User: The target is bacterial small ribosomal subunit protein bS6: MASSYRAIVVLNPTLGDEGLTALTDSIKAKVESSATIDSLDVLGMKQLAYEIEDQRNGYYVQINFTAEGDFPSELERVLNITDGVLRYLVVRIGE

The starting antibody Fv, numbered sequentially along its heavy (HC) and light (LC) chains, is: VH: QITLKESGPTLVKPTQTLTLTCTFSGFSLTISGVAVSWIRQPPGKALEWLASIGSSDNKYYNPSLKSRLTVTKDTSKNQVVLTMTNMDPVDTATYYCARLTEEALDYWGQGTLVTVSS VL: DIQMTQSPSSLSTSVGDRVTITCRASQDVFIPLAWYQQKPGKAPKLLIYDIINLFSGVASRFSGSGSGTDFTFTISSLQPEDVATYFCQQFSELPVTFGQGTKLEIK

Every structure and outcome here is a computed prediction, with no lab measurement behind it.

The first step is LC F30L, where the phenylalanine lies against target I8, L43, K46, Y60 and Q62. Would it be worth keeping?

Reply: Not especially; predicted binding barely changes, so the starting design stays. Leucine reaches all those residues except Q62, suggesting that this largely hydrophobic patch does not require an aromatic ring.

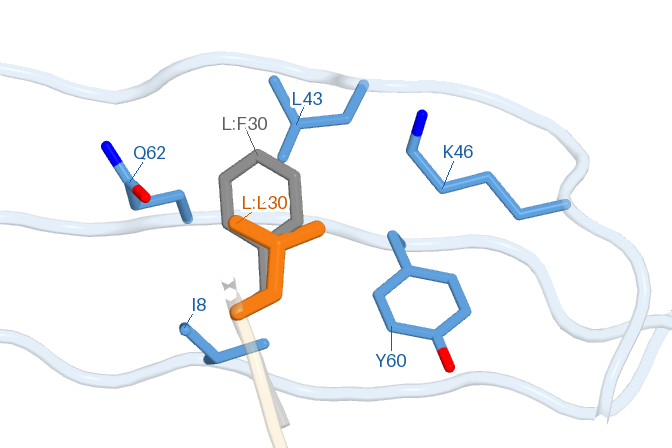
LC F30L, with the old side chain gray, the new one orange, and target I8, L43, K46, Y60 and Q62 blue. Here and below, any dashes link polar atoms that lie close in one sampled model; some don't hold up in repeat predictions, and the text doesn't count them.

User: LC N53 has no stable contact with the target. Where does LC N53R land relative to the best design so far?

Reply: Above it in the predictions, so it is carried forward. The arginine only grazes target Y88 and L89, which hardly explains the gain.

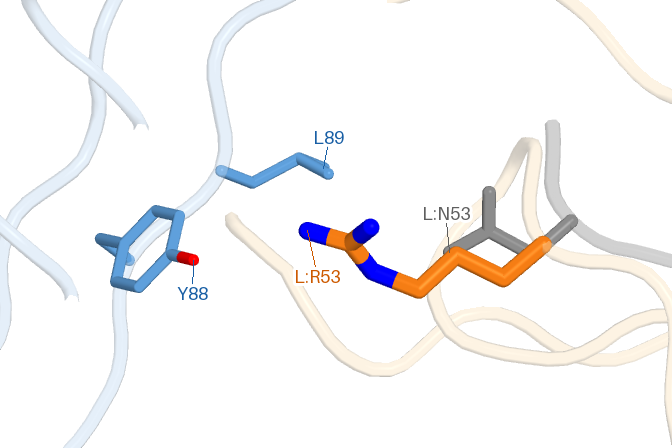
LC N53R beside target Y88 and L89.

User: HC E102 rests on target Y50 and makes backbone hydrogen bonds with Y50 and R87. LC I52 covers target L89 and V91, while LC R53 grazes Y88 and L89. Is binding up, down or flat after HC E102Q with LC I52S/R53V?

Reply: Down, as modelled, and no reliable bound arrangement emerges. Serine may sacrifice the isoleucine's hydrophobic contact, but the mutations' effects cannot be separated.

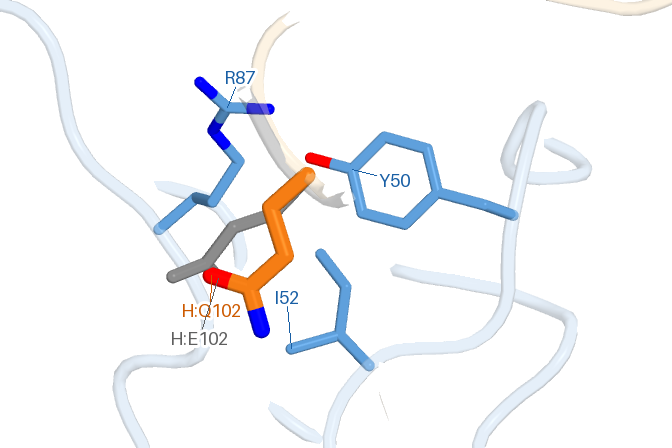
HC E102Q beside target Y50, I52 and R87.

User: HC L100 sits against target Y50. Does HC L100I leave binding increased, decreased or unchanged?

Reply: Unchanged in the prediction, so leucine stays. Isoleucine meets the same ring and appears to serve equally well, although HC E102 loses its backbone hydrogen bond to target R87.

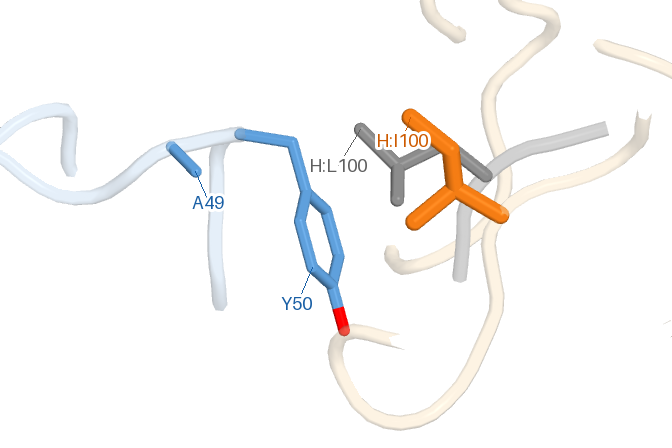
HC L100I beside target A49 and Y50.

User: HC N58 hydrogen-bonds to target E51 and R56, and LC S92 brushes target Q47. Does HC N58H with LC S92D strengthen the binder's hold?

Reply: Yes, predicted binding strengthens greatly, and both are kept. The histidine holds target R56 but gives up E51, and HC Y60 loses its hold on R56. The aspartate forms a salt bridge with target K46. That charge pairing is a plausible source of the gain, though neither mutation is tested alone.

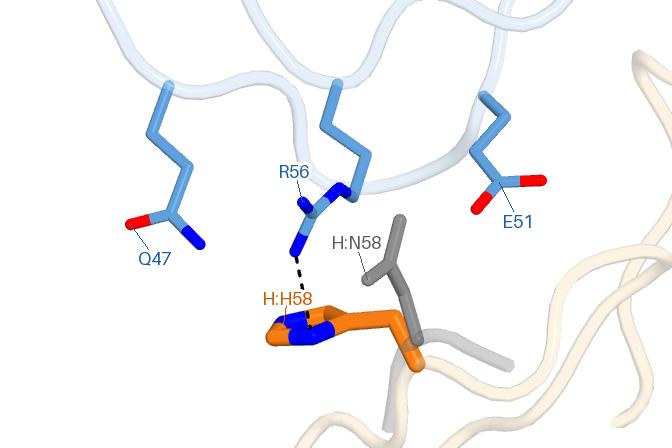
HC N58H beside target Q47, E51 and R56.

User: LC P32, in CDR-L1, just skims target R87. Is LC P32E tolerated without loss of affinity?

Reply: Yes, and predicted affinity even improves, so it is kept. The glutamate forms a salt bridge with target R87, probably helping by giving that positive side chain another acidic partner alongside LC D50. Elsewhere, LC D28 pairs with target R6, and HC E102 trades its backbone hydrogen bond to R87 for packing.

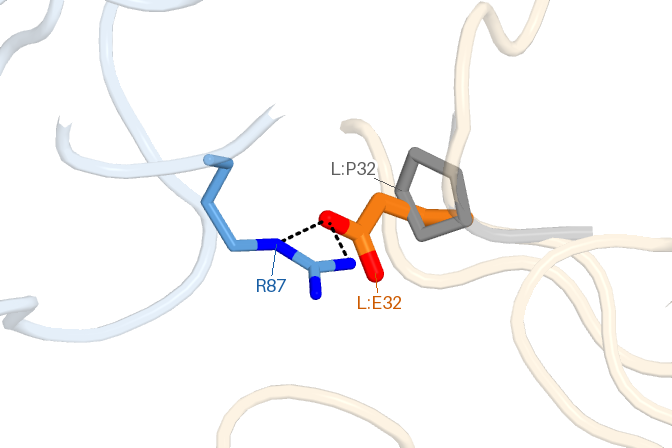
LC P32E beside target R87.

User: LC I51 leans on target L89. If LC I51Y were adopted, would it be worth keeping?

Reply: No, predicted binding declines sharply. The binder cannot be placed with confidence, so the cause is uncertain, but tyrosine may be too bulky for this spot against the target's strand.

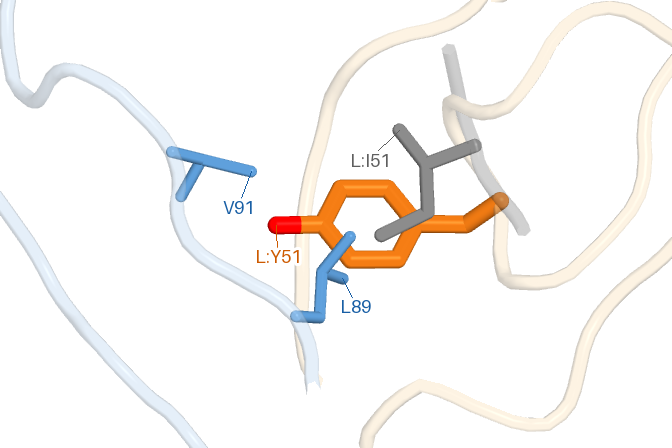
LC I51Y beside target L89 and V91.

User: LC D92 forms a salt bridge with target K46, which LC E93 only brushes. Where does LC D92Y/E93G land against the best design so far?

Reply: Far below it, as computed. Tyrosine lies against target K46 and Y60 without supplying a charge, and glycine makes no lasting contact. LC F30 also loses K46, and LC R53 loses a salt bridge it has by now formed with target E76. Removing acidic groups near the lysine probably hurts, and glycine may also loosen the loop.

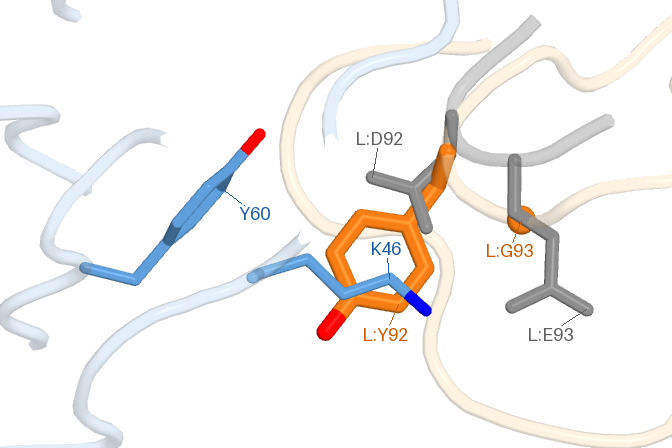
LC D92Y/E93G beside target K46 and Y60.

User: HC S32 hydrogen-bonds to target D54. Up, down or flat after HC S32G?

Reply: Flat in the prediction, so serine stays. The hydrogen bond disappears, as does the contact of HC L100 with target Y50, suggesting that neither is essential.

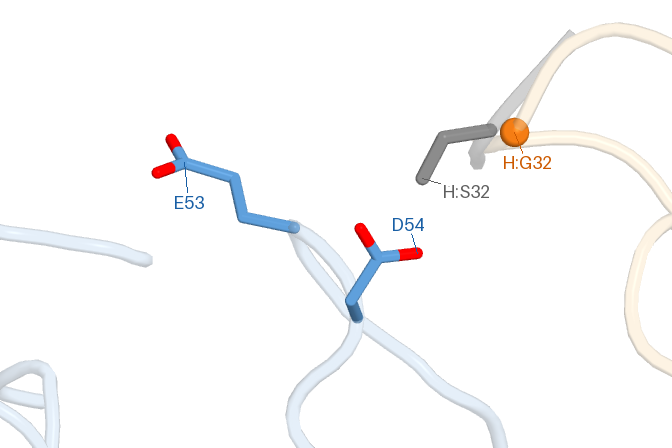
HC S32G beside target E53 and D54.

User: HC S32 bonds to target D54, LC D50 pairs with target R87, and LC E93 grazes target K46. How would you classify HC S32Y with LC D50K/E93Q?

Reply: Predicted binding is decreased. Tyrosine rests on target D54, glutamine brushes A49, and lysine puts a positive charge next to R87. Replacing attraction with repulsion is the likeliest cause, though the other mutations may contribute.

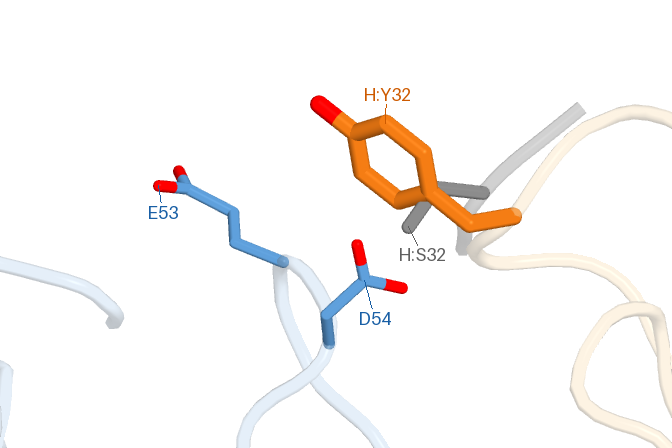
HC S32Y beside target E53 and D54.

User: HC Y60 lightly contacts target A49, Y50, E51 and R56, and LC D50 has its salt bridge to R87. Does HC Y60L with LC D50E strengthen the hold?

Reply: No, modelled binding gets weaker. Leucine only skims target Q47 and A49. Glutamate preserves the salt bridge, but LC I31 loses target R87 and Y88, and LC R53 loses E76. The longer acid may shift its neighbours, or the missing aromatic ring may matter.

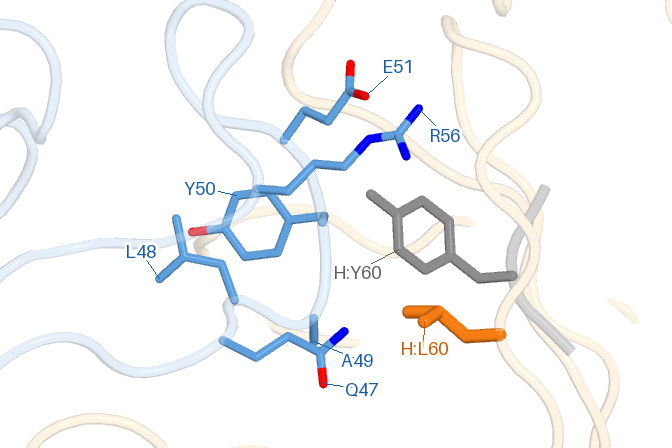
HC Y60L beside target Q47, A49, Y50, E51 and R56.

User: Is HC S32N, replacing the serine bonded to target D54, tolerated without loss of affinity?

Reply: Yes, with expected affinity unchanged, and the best design so far stands. Asparagine also hydrogen-bonds to D54. Since glycine does about as well, this position seems to contribute little.

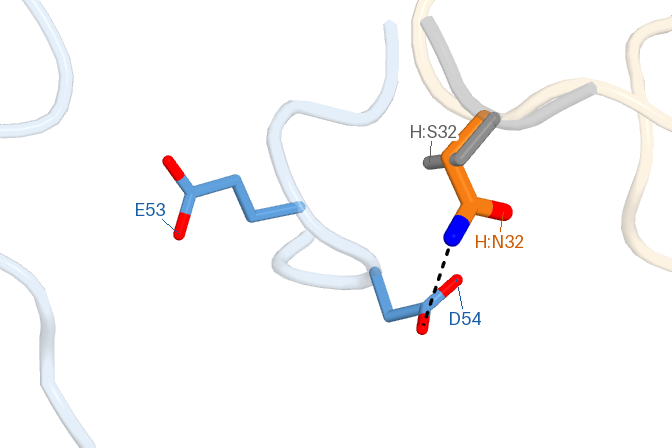
HC S32N beside target E53 and D54.

User: HC T101 grazes target Y50, while LC D50 and LC D92 pair with target R87 and K46, respectively. Would HC T101S with LC D50L/D92G be worth keeping?

Reply: No, predicted binding falls steeply. Serine still grazes target Y50, leucine lies against R87, and glycine makes a backbone hydrogen bond with K46. Both aspartate salt bridges vanish, along with that between LC D28 and target R6. These losses probably outweigh a new bridge from HC E103 to R87.

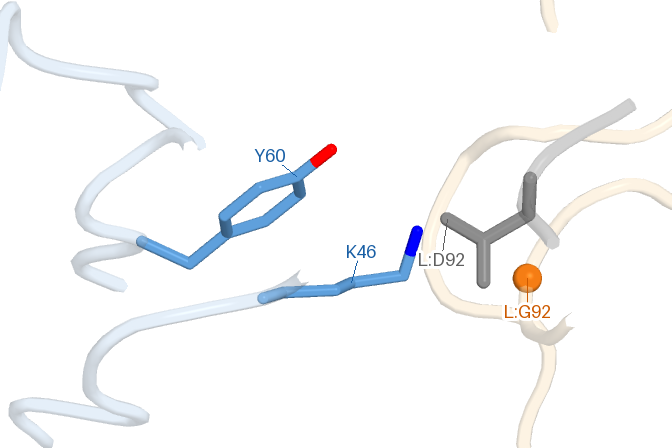
LC D92G beside target K46 and Y60.

User: LC F30 covers target I8, L43, K46 and Y60. Where does LC F30V land relative to the best design so far?

Reply: Below it in the predictions. Valine keeps target I8 and Y60 but misses L43 and K46, and among other shifts LC D28 loses target R6. Leucine's earlier tolerance suggests that the patch needs a hydrophobic side chain with more reach than valine.

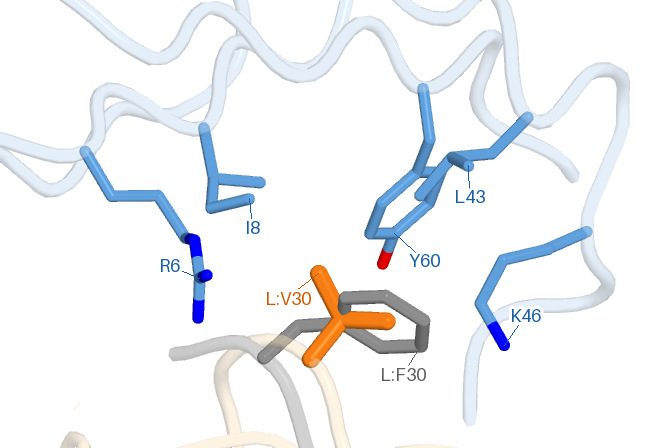
LC F30V beside target R6, I8, L43, K46 and Y60.

User: HC E102 contacts target Y50 and R87, with a backbone hydrogen bond to Y50. LC E93 brushes target K46, and LC L94 rests on A49. Up, down or flat after HC E102K with LC E93Q/L94V?

Reply: Up, as modelled, and all three are kept. Lysine retains the backbone bond, which needs no particular side-chain charge, and still lies against target R87. Glutamine grazes target A49, valine rests on it, and HC Y60 now settles against it too. These small changes do not clearly explain the gain or single out a mutation.

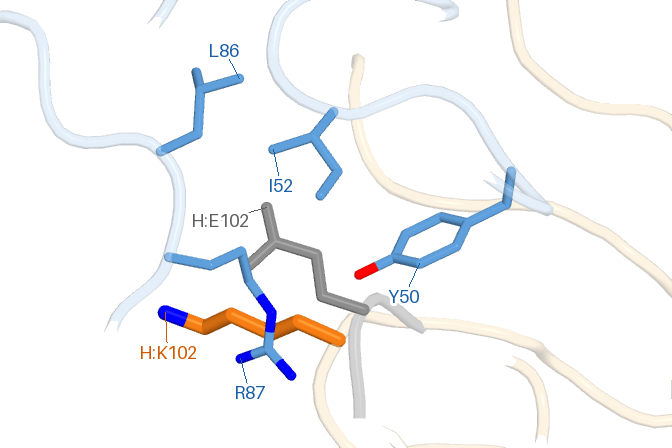
HC E102K beside target Y50, I52, L86 and R87.

User: Which design is best overall, and what does this target want from a binder?

Reply: The best carries HC N58H/E102K and LC P32E/N53R/S92D/E93Q/L94V. It is predicted to bind far better than the start, with a confidently modelled interface.

Its sequence is: VH: QITLKESGPTLVKPTQTLTLTCTFSGFSLTISGVAVSWIRQPPGKALEWLASIGSSDHKYYNPSLKSRLTVTKDTSKNQVVLTMTNMDPVDTATYYCARLTKEALDYWGQGTLVTVSS VL: DIQMTQSPSSLSTSVGDRVTITCRASQDVFIELAWYQQKPGKAPKLLIYDIIRLFSGVASRFSGSGSGTDFTFTISSLQPEDVATYFCQQFDQVPVTFGQGTKLEIK

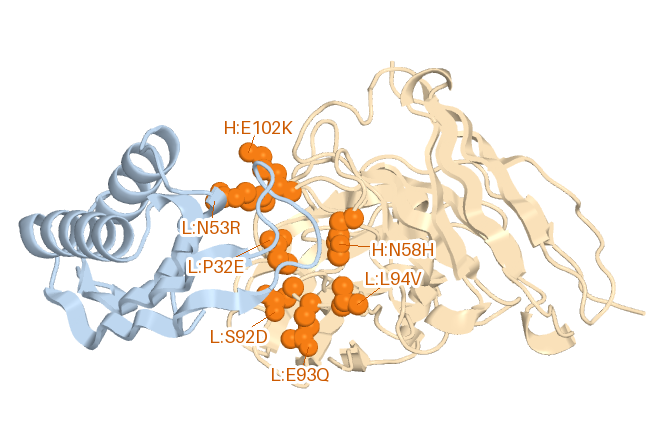
The whole final complex, with the target pale blue, the binder pale orange, and side chains that differ from the start as orange spheres.

The predictions favor acidic side chains facing the target's basic ones: LC E32 and LC D50 at R87, LC D92 at K46, and LC D28 at R6. LC R53 supplies the opposite pairing with target E76.

They also favor well-fitted hydrophobic groups on the target's strands: phenylalanine or leucine at LC 30 over I8 and L43, and isoleucines at LC 31, 51 and 52 around L89. Along the target's loop, HC Y60, HC L100, LC F91 and LC V94 cover A49 and Y50, while HC K102 makes a backbone hydrogen bond with Y50 and HC H58 bonds to R56. HC 32 accepts serine, glycine or asparagine.

The predictions argue against shrinking LC 30 to valine or enlarging LC 51 to tyrosine. On the evidence of combined mutations, they also disfavor removing the negative charge at LC 50 or LC 92.